A minibinder against a cupin from Hyphomicrobiales

A tryptophan sat in a loop of the target, a cupin from Hyphomicrobiales, with an aspartate, a leucine, a lysine and an arginine following it. That stretch offered a binder both greasy surface and charge. Every structure and every verdict on binding here was computed, not measured.

The target sequence: METYILSDDGSVPNHPRYPLVIYHDAFVGKNEAPGPAEVVRTFGSNDWHGAWVNGIFAYHHYHATSHEVLANVGPAVSVQFGGASGPVLTFKTGMAVAIPAGCGHCRLSQPAGLQIVGAYPKGQENWDLKRADNPADYACAKAEIAQVARPKCDPIAGPEGPLLEHWV

The starting minibinder, 77 residues long: SIRERVEKVIERGYKRVLKLETQSEWEDFYYDFFKAVEAAQGGKDRKQVIKDFKKAIKPLAKLPNRRTGGAVASEIH

Co-folded model of the target and the binder:
């Protein structure tokens, strides 16, 4: 597990308390590649719902009203987090990331057959969409981020999982 | 009325989706449509606005251009 503390950069608010959390081996080990159904089941069993299977927007965006977990069940993809000066990571097959409300992200590469599973804590399934390049989005985001409830469960490891030690 | 404004936004969205040719255009449309629904709802409960947007976007994502948006993304390889 790896964490990144990401500060408000004036265009992307990020989260004032919660780091970005990277699970390098969330779905690696027993299977060649995880299927999307297995990932959706794991997230759902840990009370992360509203699951979808698609890609990641290429524009730098964030959700001010929801925390988000992503898992990659397709080819590796390059993703930037936390704004235009934030870390660029290779999001490999079987990796997962827990993205706190306000944390920016965008897809930097475009592999064929990209499949990302996303899900949200119970009650946060109706996420908003904000862009780093819209100042009106930024102007209201911090108040919204402050209202987003801390999840009860780590999306991978459940109620005793390491996310809850970092999101405090 | 708010309902009439939202219905007009949805109608314009249907027409726009049929003209989209690339994944990038779909991604920009998704954001623009979210902002348009948000504006049409004006001052309403933001949770309800977001819920209404998700309900409205579902059928648009199934139209031929959005479904072939995956095919267009494949062509971009």
């Amino acid at each position: 597990m790896e964490t990144y503390i990401l500060s408000d950069d004036g265009s992307v608010p990020n989260h004032p308390r919660y780091p970005l959390v990277i699970y390098h081996d969330a779905f690696v080990g027993k299977n060649e590649a995880p299927g999307p159904a297995e990932v959706v089941r794991t997230f759902g069993s840990n009370d992360w719902h509203g699951a979808w299977v698609n890609g990641i927007f290429a524009y730098h965006h964030y959700h001010a009203t929801s925390h988000e977990v992503l898992a990659n069940v397709g080819p590796a993809v390059s993703v930037q987090f936390g704004g235009a000066s934030g870390p660029v990571l290779t999001f490999k097959t079987g990796m997962a990331v827990a993205i706190p409300a306000g944390c920016g992200h965008c897809r930097l590469s475009q592999p064929a057959g990209l499949q990302i599973v996303g899900a949200y804590p119970k009650g946060q399934e109706n996420w908003d969409l904000k862009r780093a390049d819209n100042p009106a989005d930024y102007a209201c985001a911090k108040a919204e981020i402050a209202q987003v409830a801390r999840p009860k469960c780590d999306p991978i490891a459940g109620p005793e999982g390491p996310l809850l030690e970092h999101w405090v | 009325s708010i309902r009439e404004r939202v219905e007009k936004v949805i109608e314009r969205g249907y027409k726009r989706v049929l003209k989209l040719e690339t994944q990038s255009e779909w991604e920009d449309f998704y954001y623009d449509f979210f902002k348009a629904v948000e504006a049409a709802q004006g001052g309403k409960d933001r949770k309800q606005v977001i819920k209404d947007f998700k309900k409205a976007i579902k059928p648009l994502a199934k139209l031929p251009n959005r479904r072939t948006g995956g095919a267009v993304a494949s062509e971009i390889h």

The binder's second helix made most of the contacts. Its Y30 and F34 lay against the target's L129, with Y30 also reaching F57 and W127. Binder Y31 rested along target residues 129 to 131, while binder E27, D28 and K35 formed salt bridges with target R107, R131 and D137, respectively. Each round mutated the baseline, the best binder so far.

The first round, I50->M/I76->F, was predicted to strengthen binding. Binder I50, in the third helix, had lain against target N126, W127 and D128, yet methionine found no lasting contact, and neither residue at loop position 76 had one. The gains came elsewhere: binder Y31 reached target Y59, and binder K35 and R46 hydrogen-bonded to the L129 backbone and N126, respectively. The benefit may have been indirect. Both mutations entered the baseline.

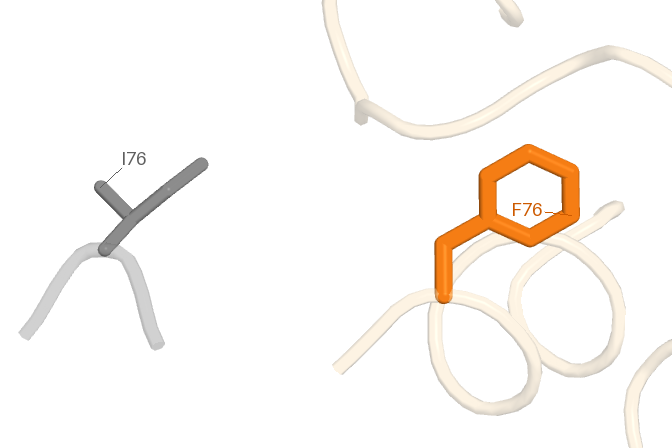
I76->F, with the old side chain gray and the new one orange; target residues, blue in these close-ups, are too distant to appear. Dashes in these pictures mark polar contacts in a single prediction; the discussion ignores those that don't recur across predictions.

With D28->W, predicted affinity fell sharply. The binder's aspartate had paired with target R131, and with tryptophan no reliable bound arrangement emerged. A bulky neutral ring was probably a poor substitute for a small negative charge beside that arginine.

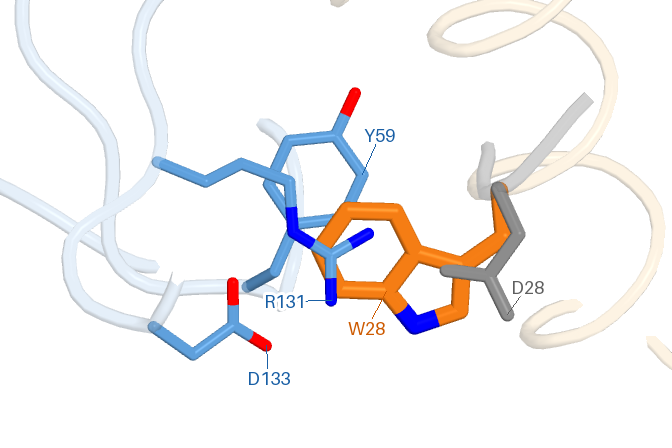
D28->W beside target Y59, R131 and D133.

Y31->D/F34->L was predicted to be very harmful, and the complex could not be modelled with confidence. Binder Y31 had covered target Y59, L129, K130 and R131 and hydrogen-bonded to N134 and D137, while F34 had covered W127 through L129. Losing both rings plausibly removed much buried surface, and aspartate risked repelling D137.

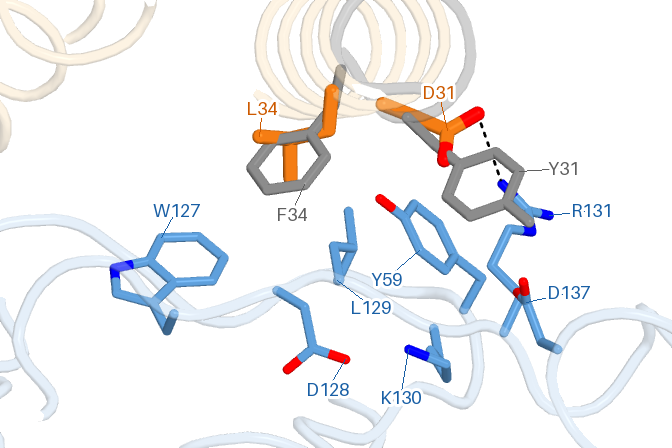
Y31->D/F34->L among target Y59, W127 to R131, and D137.

F76->L was predicted to be harmless, with affinity about unchanged. The binder shifted on the target, but neither side chain held a persistent contact from this loop. The baseline kept phenylalanine.

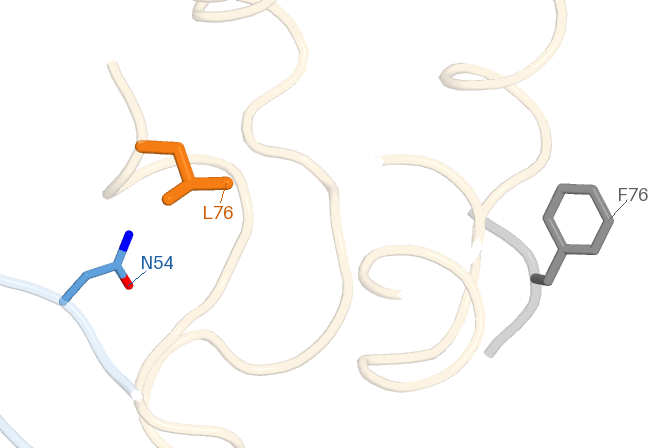
F76->L near target N54.

Predicted affinity decreased steeply with Q23->N/Y30->N, which left the binder's placement uncertain. Its Q23 had only grazed target R107 and Q110, whereas Y30 had lain against F57, W127 and L129. Putting a small amide into that hydrophobic patch seemed the likelier cause, though the mutations were not separated.

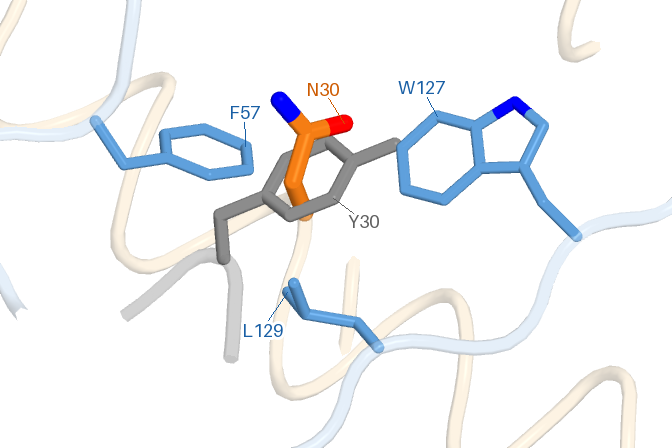
Y30->N facing target F57, W127 and L129.

E27->K/Y30->F was predicted to weaken binding greatly, and no dependable complex resulted. Binder E27 had rested on target F57 and Y59, hydrogen-bonded to the A58 backbone and paired with R107. Lysine would bring a positive charge toward that arginine. Any cost of removing the Y30 hydroxyl was hidden by this charge reversal.

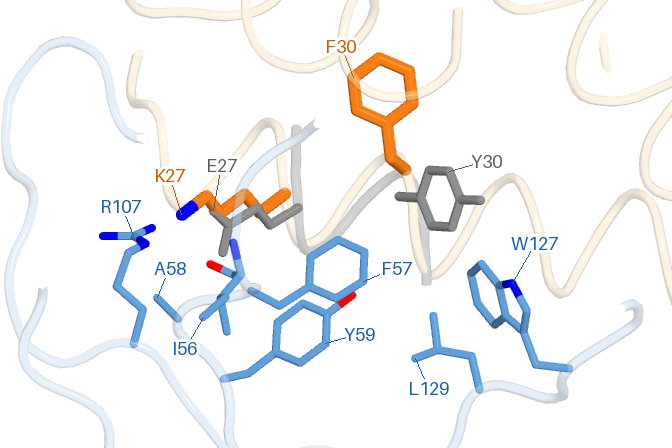
E27->K/Y30->F with target I56 to Y59, R107, W127 and L129.

The next round, Y31->M/F34->W, brought a large fall in predicted affinity and no convincing fit. Methionine could not replace the binder tyrosine's hydrogen bonds to target N134 and D137, and tryptophan may have been too large for the space beside L129.

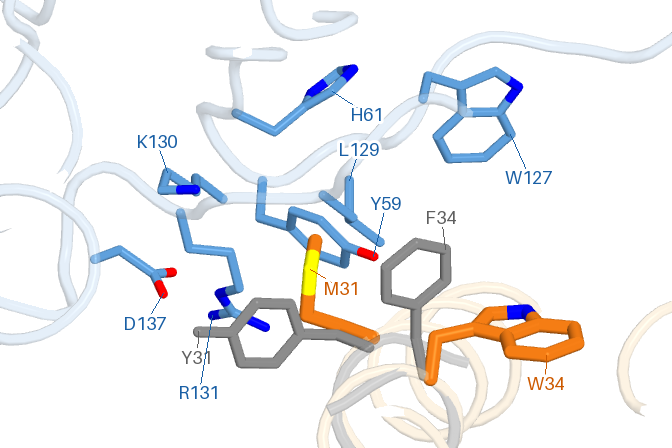
Y31->M/F34->W near target Y59, H61, W127, L129 to R131, and D137.

For E27->M/K47->S, predicted affinity again fell a long way. The binder moved, but M27 still lay against target F57, A58 and Y59 and kept its backbone hydrogen bond to Y59. Gone were the R107 salt bridge and the A58 hydrogen bond, along with the contacts from binder Y31 to Y59 and K35 to L129. Binder Q23 gained a bond to Q110, and position 47 only brushed the target before and after. This suggested that packing at 27 could not stand in for the carboxylate.

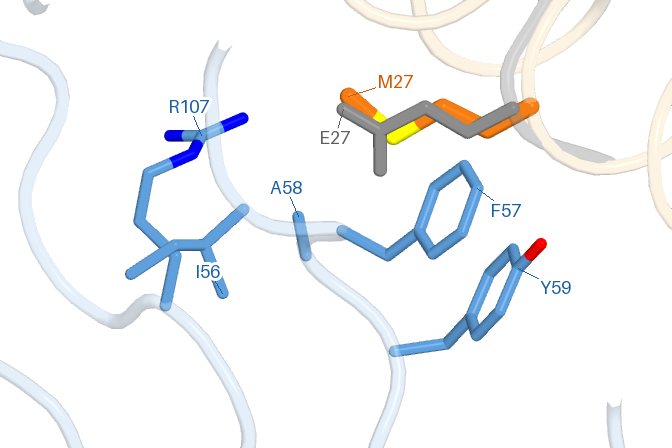
E27->M beside target I56 to Y59 and R107.

E27->W, on its own, was predicted to be severely harmful. With no credible docking left, it showed that the binder was sensitive at this one position. Even a large ring near target F57 and Y59 apparently could not make up for the glutamate's polar contacts.

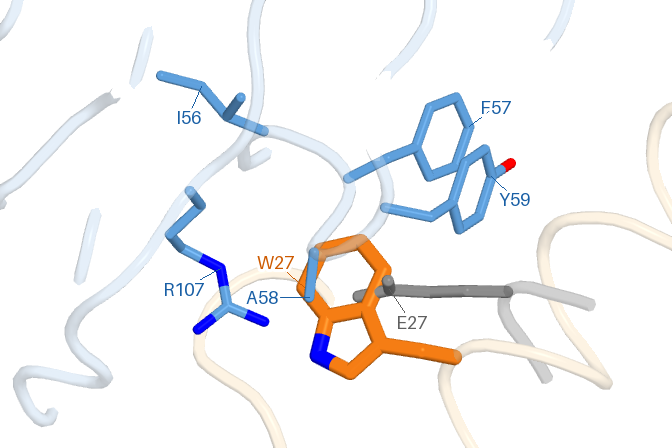
E27->W with target I56 to Y59 and R107.

Y31->F/F34->M decreased predicted affinity drastically, leaving the bound geometry unresolved. Phenylalanine kept the binder's ring at 31 but lacked the hydroxyl for target N134 and D137, while methionine replaced a flat ring with a flexible chain. Either loss could have been responsible.

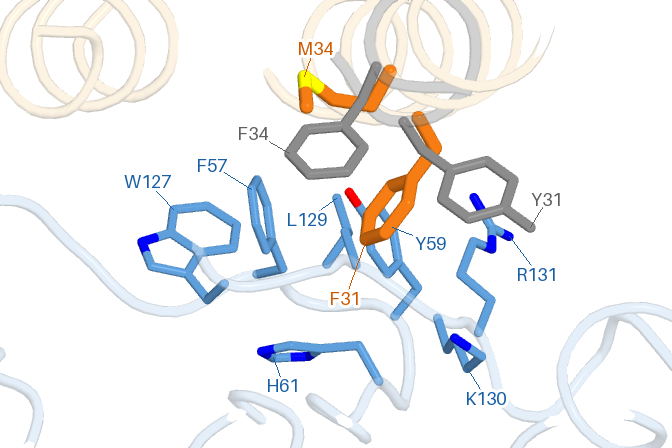
Y31->F/F34->M near target F57, Y59, H61, W127 and L129 to R131.

R46->E/R67->A was predicted to weaken binding substantially. Binder R46, in the third helix, had hydrogen-bonded to target N126 and the W127 backbone. Glutamate, shorter and unable to donate such bonds, held no contact, and position 67 had none either way. The binder shifted, and its Y30 and K35 lost L129 while Y31 lost Y59, so the arginine may have helped steady the neighboring helix on the target.

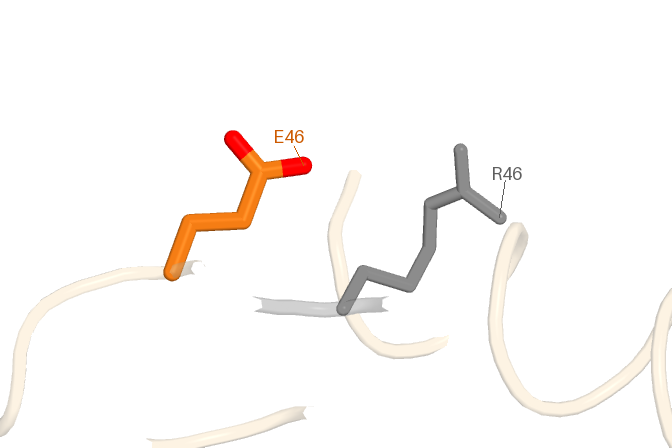
R46->E, with no target residue near enough to draw.

Predicted affinity dropped heavily with Y31->Q/F34->Y, and no trustworthy complex was found. Glutamine could still form hydrogen bonds but lacked the binder tyrosine's broad face for target Y59 and L129. The added hydroxyl at 34 may also have fitted poorly.

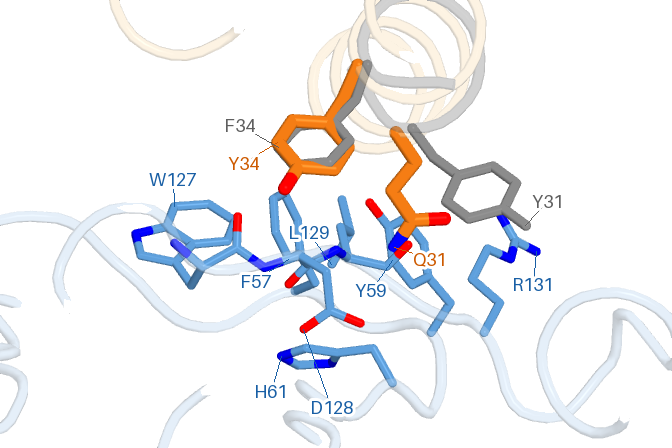
Y31->Q/F34->Y among target F57, Y59, H61, W127 to L129, and R131.

With I2->T/S24->D, predicted affinity rose. Neither binder position, in the first and second helices respectively, had a stable target contact before or after. Binder R46 traded its hydrogen bond with N126 for one to that residue's backbone and settled against D128, and M50 now touched N126, though K35 lost its bond to L129. The contacts gave no direct explanation. Both mutations were carried forward.

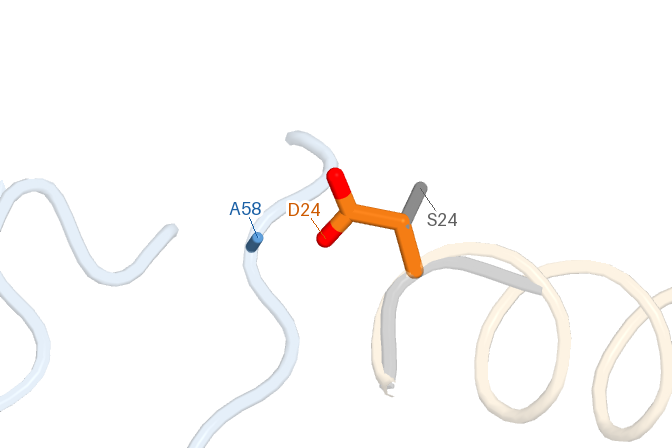
S24->D near target A58.

Y31->M/R46->K was predicted to be very damaging to binding, and the binder had no assured position. Methionine again gave up the tyrosine's hydrogen bonds. Lysine kept the charge at 46 but lacked the branched, flat tip with which arginine could span the target's N126 and W127 backbone.

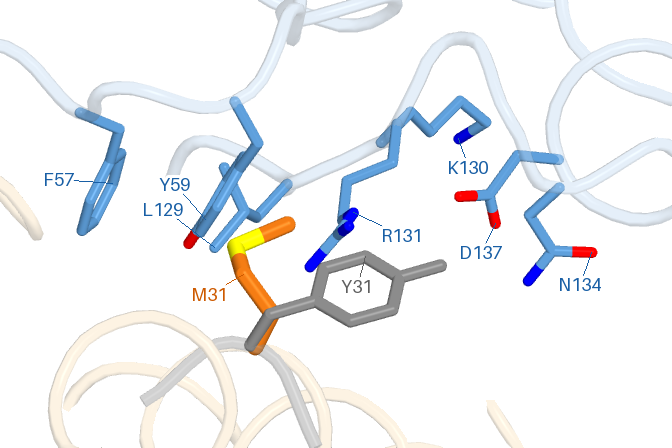
Y31->M facing target F57, Y59, L129 to R131, N134 and D137.

D24->E/E27->Y caused a large decrease in predicted affinity. Binder position 24 stayed out of contact. Y27 lay against target A58 and Y59 and hydrogen-bonded to R107, but lost the salt bridge, F57 and the bonds to A58 and Y59. Binder Y30 came away from F57 and L129, and Y31 from Y59, while E75 picked up F57. A neutral hydrogen bond on a bulky ring appeared to be no match for glutamate.

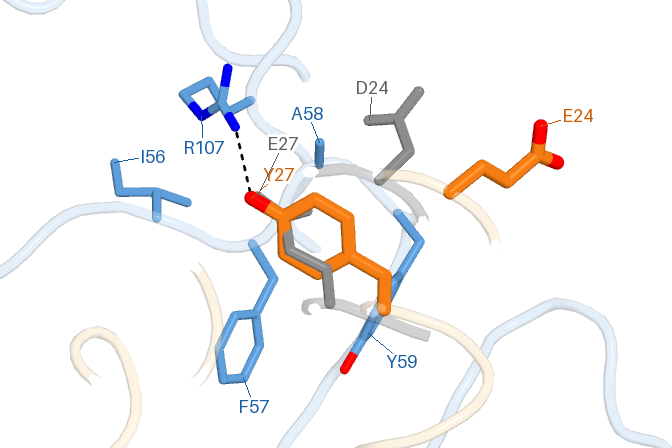
E27->Y/D24->E beside target I56 to Y59 and R107.

Y30->F/Y31->N was predicted to weaken binding severely, again without a well-defined complex. The binder kept a ring at 30, but asparagine at 31 was probably too short to cover target L129 through R131 and reach D137.

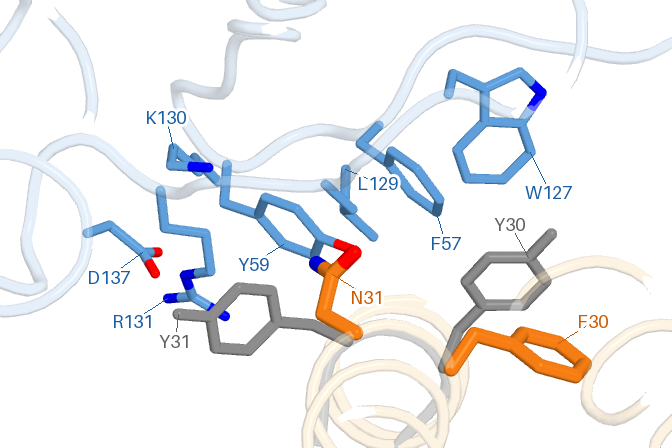
Y30->F/Y31->N with target F57, Y59, W127, L129 to R131, and D137.

Predicted affinity fell with S74->T. The binder's loop serine had just skimmed target N54, and threonine made no regular contact. Binder K35 and R46 recovered their earlier bonds to L129 and N126, but R46 left D128 and M50 left N126 and W127. How one methyl group caused this was unclear, and serine stayed.

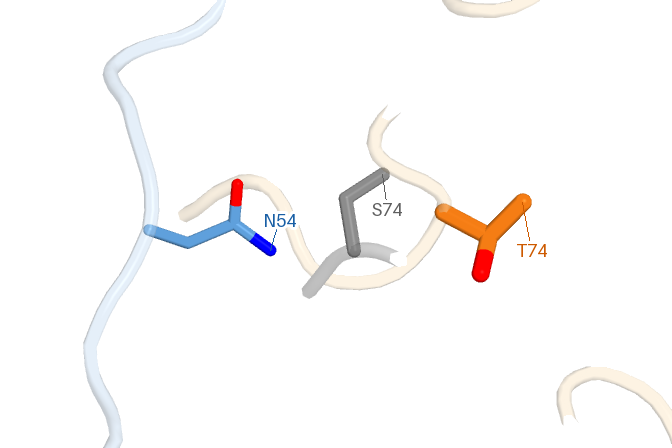
S74->T near target N54.

P64->F increased predicted affinity. Neither residue at this third-helix position held on to the target, but replacing proline, which lacks a backbone hydrogen-bond donor, may have eased the helix. Binder Q23 gained a hydrogen bond to Q110, K35 regained the L129 backbone, and A73 met N54. Meanwhile binder E75 lost its backbone bond to N54, and F76 lost contacts it had by then made with G55 and F57. The mutation joined the baseline.

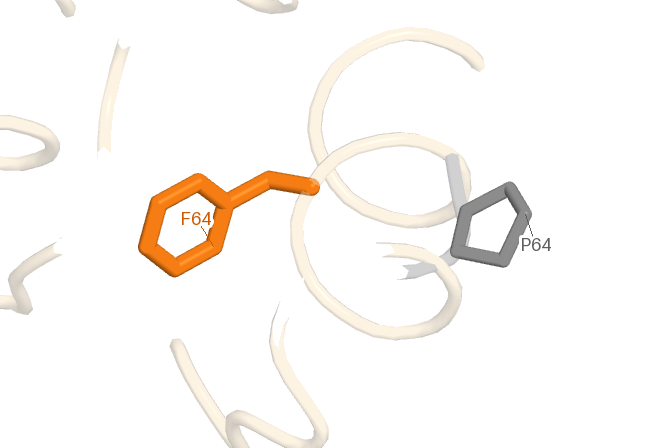
P64->F, with no target residue within drawing range.

That baseline was the best design overall. It carried I2->T/S24->D/I50->M/P64->F/I76->F, had a confidently modelled interface, and was predicted to bind far more strongly than the start.

Its sequence: STRERVEKVIERGYKRVLKLETQDEWEDFYYDFFKAVEAAQGGKDRKQVMKDFKKAIKPLAKLFNRRTGGAVASEFH

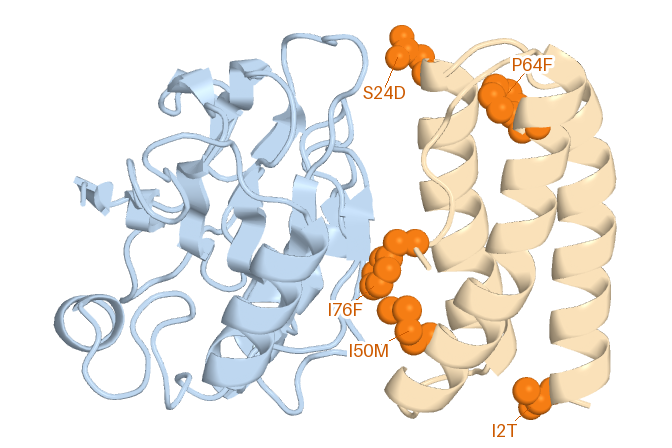
The final complex, with the target pale blue, the binder pale orange and the mutated side chains as orange spheres.

The predictions favored a binder with glutamate at 27, meeting target R107 and the A58 backbone, and aspartate at 28, meeting R131. They favored aromatic rings at binder 30 and 34 over the target's F57, W127 and L129, tyrosine at 31 to combine packing with hydrogen bonds to N134 and D137, and arginine at 46 along the N126 and W127 backbone. The evidence for those four came only from paired mutations. Binder K35 supplied a further salt bridge to D137, but was never varied.

The changes to avoid, by these predictions, were removing or reversing the charges at 27, 28 and 46 and replacing the central rings, even with similar side chains. The predicted gains came from mutations around that core, which left its residues intact and seemed to adjust how it sat on the target.